# Substitutions in a nanobody designed against a TACK group nucleotidyltransferase family protein

The starting design was a 113-residue nanobody (VHH) modelled against a nucleotidyltransferase family protein from the TACK group. All structures were computer-generated, and every effect on binding was predicted from them, not measured.

Starting nanobody: EVQLVESGGGVVQPGGSLRLSCVASRITLGNNLMAWYRQTPGNQRDWLATILPSDITVYADSVKGRFTVSRDNAKNTVYLQMNSLRPEDTALYYCRDRKYRYWGQGTLVTVSS

Target sequence, possibly one domain of the protein: MLKAVILAGGLGTRLRPYTFMVPKPMLPLGDKPILEHIVCWLSSNGIKDIIIATGYLAHIIEDYFGNGTVVSPDVSIKYVRSAKPLSQGGQLKTVEKVIGKEPFIVTYGDVITDLDLKPLIKFHSEKRGLATLVARKLTTTSRFGVLHIDSDFSLKEWEEKPKTEALVNAGIYIFEPRIFNYIPENQVVSMDKVFQEAMARDERAYVYVSNANFIDIGDTNSYRMAVNEYTKRLGGV

In silico complex, binder last:
Amino acid sequence: MLKAVILAGGLGTRLRPYTFMVPKPMLPLGDKPILEHIVCWLSSNGIKDIIIATGYLAHIIEDYFGNGTVVSPDVSIKYVRSAKPLSQGGQLKTVEKVIGKEPFIVTYGDVITDLDLKPLIKFHSEKRGLATLVARKLTTTSRFGVLHIDSDFSLKEWEEKPKTEALVNAGIYIFEPRIFNYIPENQVVSMDKVFQEAMARDERAYVYVSNANFIDIGDTNSYRMAVNEYTKRLGGV
Amino acid sequence: EVQLVESGGGVVQPGGSLRLSCVASRITLGNNLMAWYRQTPGNQRDWLATILPSDITVYADSVKGRFTVSRDNAKNTVYLQMNSLRPEDTALYYCRDRKYRYWGQGTLVTVSS
Repeated sequence: MLKAVILAGGLGTRLRPYTFMVPKPMLPLGDKPILEHIVCWLSSNGIKDIIIATGYLAHIIEDYFGNGTVVSPDVSIKYVRSAKPLSQGGQLKTVEKVIGKEPFIVTYGDVITDLDLKPLIKFHSEKRGLATLVARKLTTTSRFGVLHIDSDFSLKEWEEKPKTEALVNAGIYIFEPRIFNYIPENQVVSMDKVFQEAMARDERAYVYVSNANFIDIGDTNSYRMAVNEYTKRLGGV
Repeated sequence: EVQLVESGGGVVQPGGSLRLSCVASRITLGNNLMAWYRQTPGNQRDWLATILPSDITVYADSVKGRFTVSRDNAKNTVYLQMNSLRPEDTALYYCRDRKYRYWGQGTLVTVSS
């Protein structure tokens, strides 16, 4: 059975003042912390061996979850605490010694999802890449008309409030353990830099596009919106 | 053994107020995420409000603006202040410690004229 890593060590500065005394993953969403929703999601997909990479206010997370039995008798939670902020790639490196030789799941401590992990795991095994990234579609609508011109500056086309689509990172990955060869120890490394280093050395990463629901809690406004959306889905009258 | 004891329920007129209390034995409530729920006959328990050790609170839409959750760490007690009560608030009310996941017996609130 695959292990999963939850990266939960960030400072949460964009959620201040909420995060002055509480790490972001421990903010409530309904009747439980964000992080408990994530652990429950992993458990419901058959992932029982969970590593939480902690940092800022780590004791609050560790005291709450203990060995994992607060969530389910068959859940095992272990912790790897970092002393300083390392960004997502740097924090990922800290778990190298507790990851075996099997592929493993990585997720951020601030994304709620109903993603089904079984098709994702199958996709990764079939592509045989270093990594698989989950992506979702993000559609945006311009507030303005978009003008297209020819080389003589004549107006060619006017698009009024056009929609654009992008594939955006959902913050869920499957990695082969050799990913750790591309991350220096005890250094601040963002996840995009990890992929840049790996691809520069001819590794392949694949993108799994999903229509699953994702609730991303990055700042105060998105947190308030997530709380509102969650309470509506629990069936307010 | 850990026990959660809810109290303060009773009969009240529509528009009235009640304050419910939740007292725990053998655990410190100030260190834990605490939540209030209610249940009407034949239905599942509905979540109402959550309070963290840091006093961050969240509420269900059905009670936001009318109910307030708070704690008094010196008394090891969590409160639910219920204002502007309506007949549909009639239910058995429970507090729950999310870390230990215990349920008490509840306290009955009846809102009727």

Residues were numbered sequentially along each chain, without an antibody numbering scheme. The nanobody sat over the target loop spanning Pro28 to Pro33. From CDR1, Leu33 lay against target Lys32 and Pro33. In CDR2, Leu52, Ile56 and Val58 surrounded target Pro28, while Thr50 hydrogen-bonded to the backbone of target Gly30. Framework residues Tyr37 and Trp47 met target Asp31. In CDR3, Arg98 formed salt bridges with target Asp31 and Glu36, and Arg101 also paired with Glu36.

Each variant was made from, and compared with, the reference, meaning the best design up to that point.

## L33F

Predicted affinity fell with L33F in CDR1. Leucine had rested against target Lys32 and Pro33, but the phenylalanine variant could not be placed reliably. The larger, stiffer ring may have fitted poorly among the neighbouring side chains of this design.

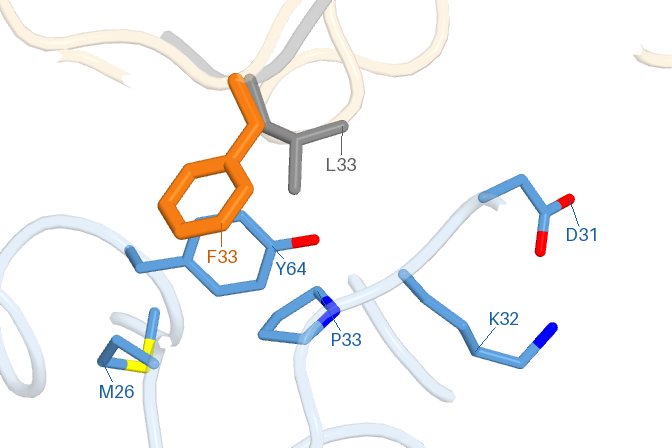
L33F near target Lys32, Pro33 and Tyr64, with the old side chain in gray, the new one in orange and target residues in blue. These views use one predicted model apiece and draw its polar contacts as dashes; some don't hold up in repeat predictions, and the text doesn't count them.

## R98A

The CDR3 substitution R98A was predicted to be damaging. Arginine had paired with target Asp31 and Glu36 and hydrogen-bonded to the Asp31 backbone, none of which an alanine side chain can do. No dependable pose emerged, but these bonds probably outweighed any repulsion from nearby target Lys32.

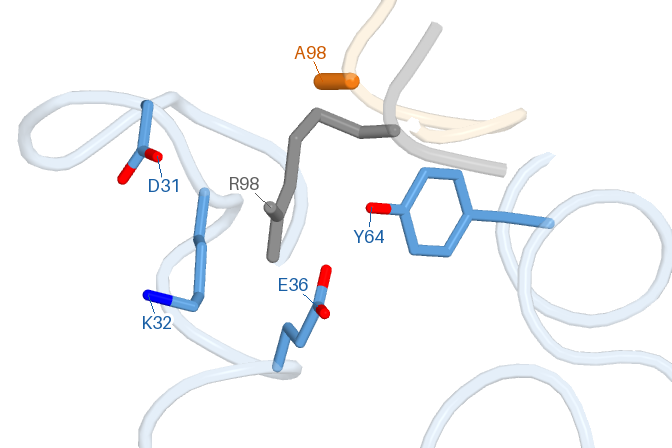
R98A beside target Asp31, Lys32, Glu36 and Tyr64.

## T50I

With T50I in CDR2, computed binding went down. Isoleucine is branched like threonine but lacks its hydroxyl, so the likely cost was the hydrogen bond to the backbone of target Gly30. The variant's position on the target was uncertain, and the starting design remained the reference.

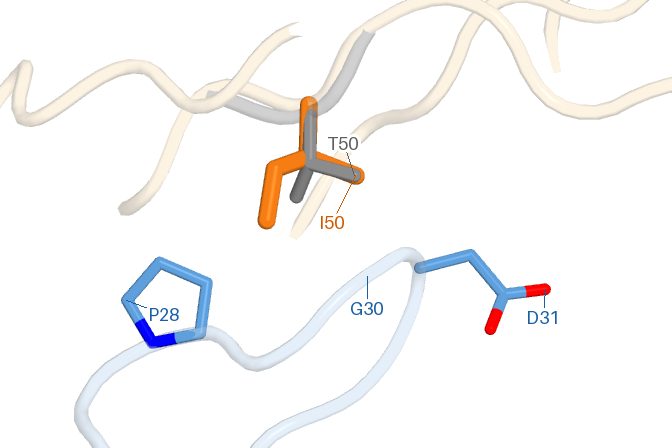
T50I laid onto the earlier design's pose, near target Pro28, Gly30 and Asp31.

## L33F and L52I

Combining L33F in CDR1 with L52I in CDR2 raised predicted affinity, and this variant became the reference. Phe33 kept leucine's contacts with target Lys32 and Pro33 and extended to Met26, Pro28 and Tyr64, whose largely nonpolar surfaces suit an aromatic ring. Ile52 touched target Val22 and Pro28, as leucine had. Since L33F alone had been unfavorable, the different branching of isoleucine may have helped accommodate the ring. L52I was not tested alone, so its own contribution was unknown.

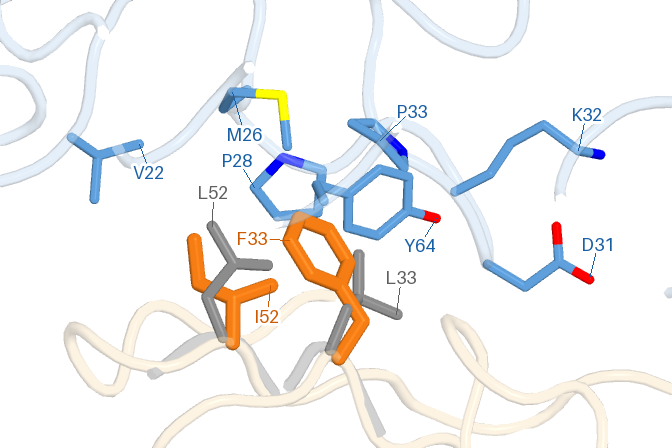
L33F and L52I among target Val22, Met26, Pro28, Lys32, Pro33 and Tyr64.

## T50G

T50G sent computed binding sharply down, and the complex could not be modelled with confidence. Glycine, like isoleucine, offered no hydroxyl to the backbone of target Gly30. It may also have left a gap and loosened the nanobody's strand.

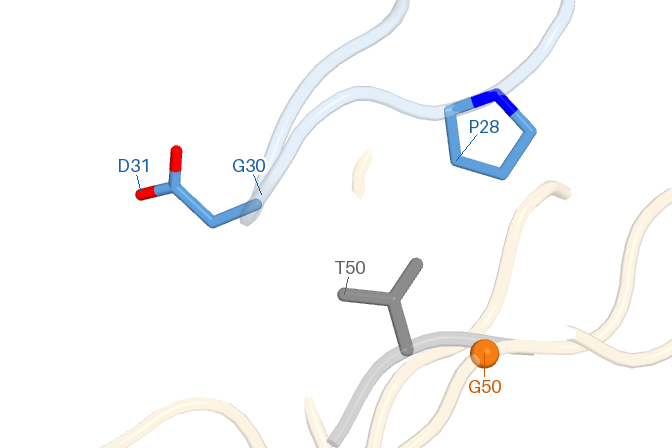
T50G next to target Pro28, Gly30 and Asp31.

## F33M

Predicted affinity was much lower with F33M. The ring had spanned target Met26, Pro28, Lys32, Pro33 and Tyr64, whereas the methionine variant had no reliable placement. Hydrophobicity alone seemed insufficient, perhaps because a flexible chain could not reproduce the ring's broad, flat face.

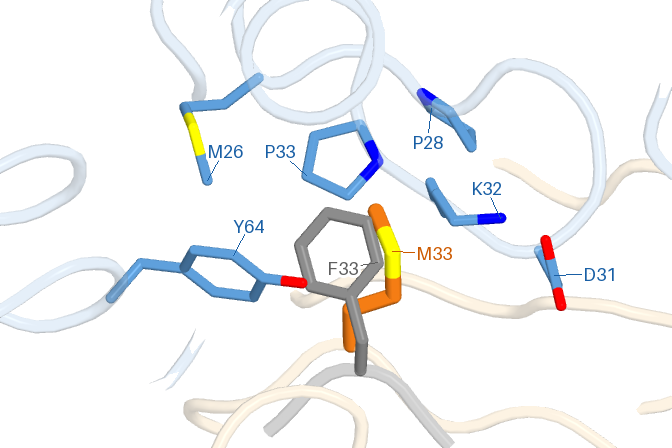
F33M amid target Met26, Pro28, Lys32, Pro33 and Tyr64.

## R98K

R98K was expected to hurt binding considerably. Lysine kept the salt bridge to target Asp31 and hydrogen-bonded to its backbone, but the bridge to target Glu36 disappeared. Arginine's wide guanidinium group could apparently engage both acids at once, which lysine's compact amine did not do despite having the same charge.

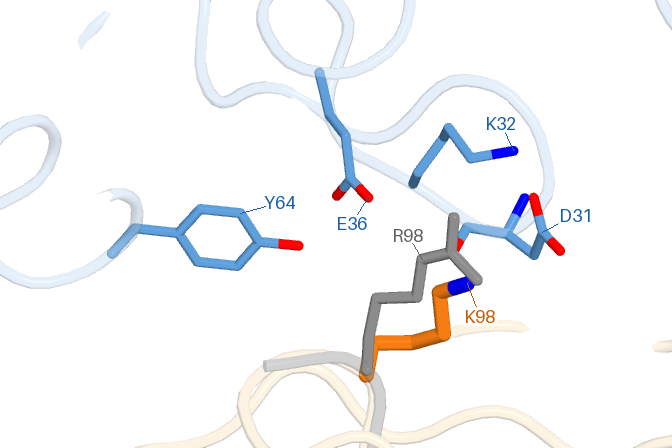
R98K with target Asp31, Lys32, Glu36 and Tyr64.

## S54D and R101S

When S54D in CDR2 was paired with R101S in CDR3, predicted affinity fell steeply and no trustworthy pose was obtained. Ser54 had only grazed target Met21 and Val22, while Arg101 had bonded to target Glu36 and the Val70 backbone. Either a new charge beside nonpolar residues or the loss of the arginine could have been responsible.

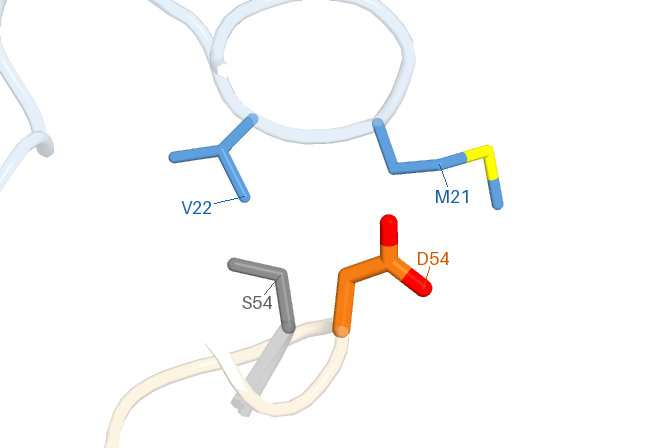
S54D near target Met21 and Val22.

## I52W

I52W lowered computed binding. Tryptophan retained the contact with target Pro28 and reached Met26 and Pro33, but gave up Val22. Its new partners were already covered by nanobody Phe33, so the two rings may have competed for space.

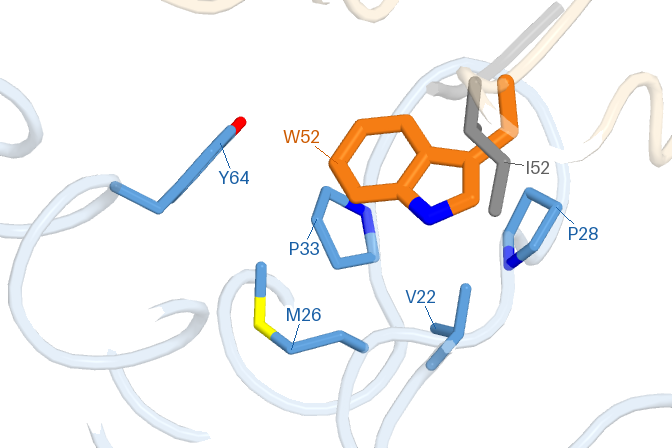
I52W among target Val22, Met26, Pro28, Pro33 and Tyr64.

## F33S and Y59G

Together, F33S in CDR1 and Y59G in CDR2 were predicted to be highly damaging, and the variant's placement was unresolved. Small, polar serine was unlikely to replace the ring's packing. Tyr59 had merely brushed target Thr231, but glycine there could have destabilized the nanobody itself. The two effects could not be separated.

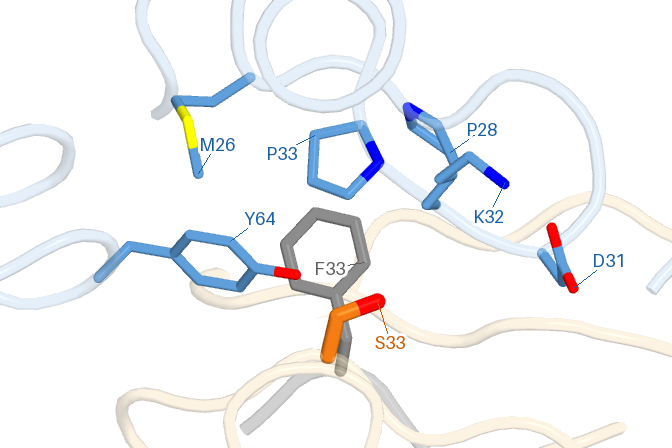
F33S facing target Met26, Pro28, Lys32, Pro33 and Tyr64.

## R96I

R96I in CDR3 was predicted to be advantageous and joined Phe33 and Ile52 in the reference. Neither arginine nor isoleucine touched the target consistently here. Nearby, nanobody Arg98 replaced Lys99 against target Tyr64. This suggested an indirect effect on the shape or charge of CDR3, although the contacts did not establish a cause.

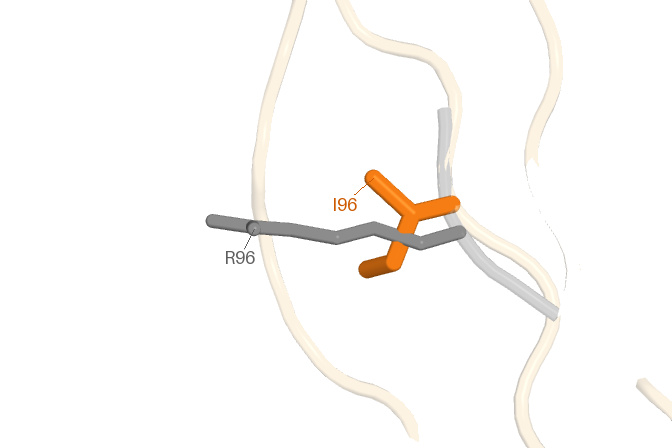
R96I, with no target residue close enough to be drawn.

## S54N

S54N was predicted to be tolerated, with essentially unchanged affinity, and was not carried forward. Asparagine lay against target Met21, which serine had only skimmed. Nanobody Lys99 gained packing with target Asp63 while Arg98 lost packing with target Asp31, and these shifts brought no evident net benefit.

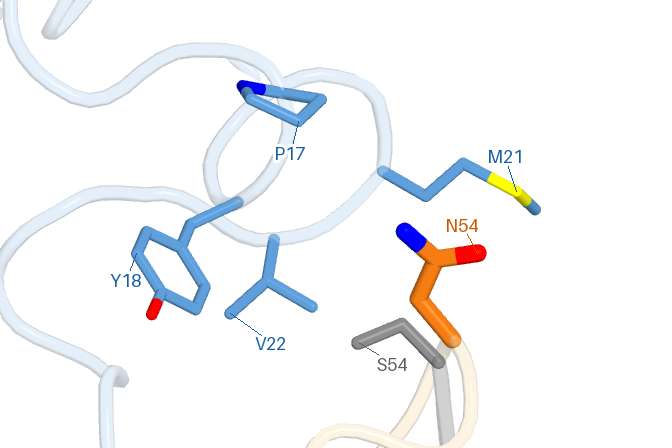
S54N beside target Pro17, Tyr18, Met21 and Val22.

## F33L

On reverting position 33 with F33L, predicted affinity fell. In this reference the ring touched target Met26, Pro33 and Tyr64, whereas leucine reached only Lys32 and Pro33. Phenylalanine was therefore favored with Ile52 and Ile96 present, probably for its wider reach, even though it had been unfavorable in the starting design.

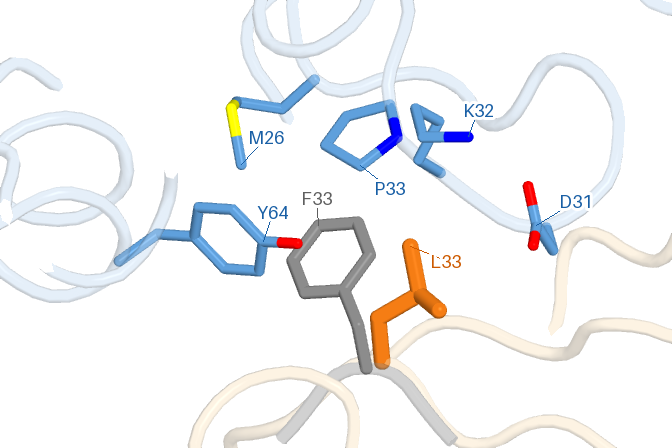
F33L near target Met26, Lys32, Pro33 and Tyr64.

## V58M

Computed binding stayed about level with V58M in CDR2, and valine was retained. Methionine preserved the contacts with target Pro28, Gly30 and Val227 and added Leu29. That addition may have been offset elsewhere, as packing was lost between nanobody Phe33 and target Met26, and between nanobody Arg98 and target Asp31.

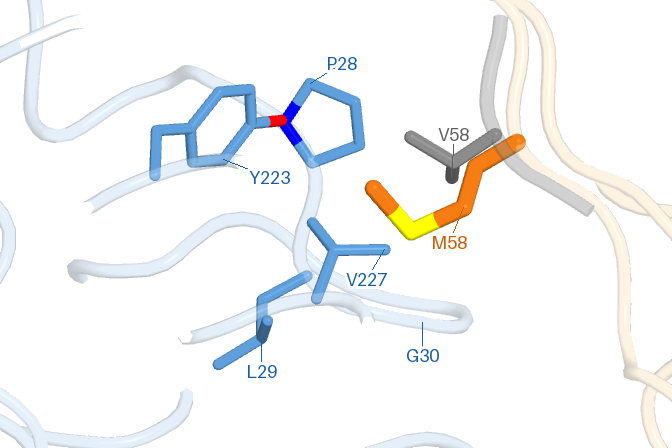
V58M with target Pro28, Leu29, Gly30, Tyr223 and Val227.

## T50I and R101I

The variant carrying T50I and R101I had far lower predicted affinity. Ile50 pressed against target Pro28 and Asp31 but lacked the hydrogen bond to Gly30. Ile101 made no lasting contact, leaving behind arginine's partners, target Glu36 and Val70. Nanobody Ser54 settled against target Met21, but the new packing apparently could not replace the polar bonds. The drop exceeded that of T50I alone, hinting at a role for Arg101, although the references differed.

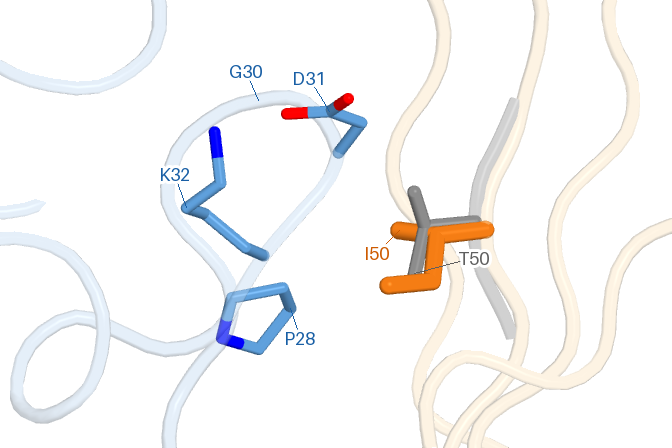
T50I next to target Pro28, Gly30, Asp31 and Lys32.

## P53G

With P53G in CDR2, computed binding went up, and the substitution was kept. Proline had made no consistent target contact, and glycine only grazed target Val22. Elsewhere, nanobody Thr50 gained packing with target Pro28, and Ile52 with target Met26. Nanobody Phe33 exchanged target Met26 for Asp31, against which Arg98 no longer packed. Removing proline's backbone constraint may have let CDR2 settle more closely onto the target.

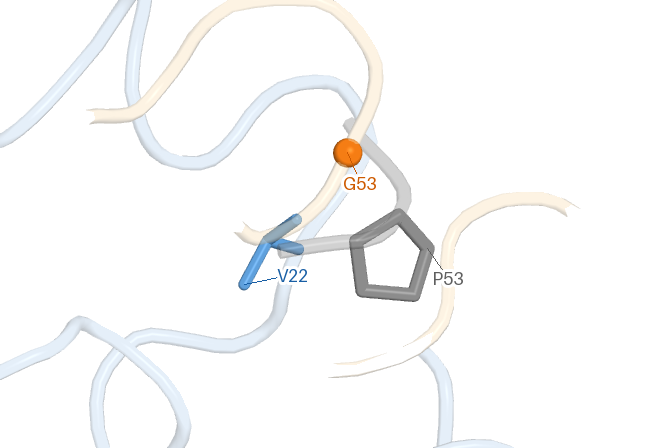
P53G near target Val22.

## L33F, L52I, P53G and R96I together

The best design overall carried L33F, L52I, P53G and R96I. Its predicted affinity was far higher than that of the starting design, and its interface was modelled with confidence.

Final nanobody: EVQLVESGGGVVQPGGSLRLSCVASRITLGNNFMAWYRQTPGNQRDWLATIIGSDITVYADSVKGRFTVSRDNAKNTVYLQMNSLRPEDTALYYCIDRKYRYWGQGTLVTVSS

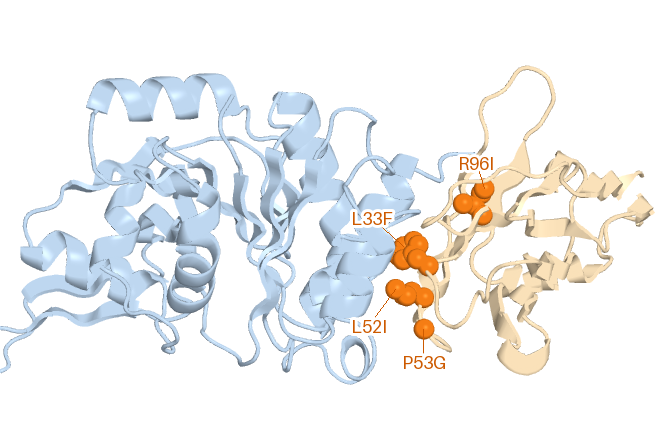
The whole final complex, with the target in pale blue, the nanobody in pale orange and the side chains that differ from the start as orange spheres.

The predictions favored a binder that combined nonpolar packing around target Pro28 and Pro33 with specific polar bonds. The packing came from phenylalanine at nanobody position 33, accompanied by isoleucine at 52, and from Ile56 and valine or methionine at 58. The polar bonds called for threonine at 50 to meet the target Gly30 backbone, arginine at 98 to bridge target Asp31 and Glu36, and probably arginine at 101, which was changed only alongside other residues. Framework Tyr37 and Trp47 stayed against target Asp31 but, like Ile56, were never varied. Away from the main contacts, glycine was preferred to proline at 53, and isoleucine to arginine at 96.

The predictions argued against leucine or methionine at 33 once Ile52 was present, tryptophan at 52, removal of the hydroxyl at 50, and replacement of Arg98, even by lysine.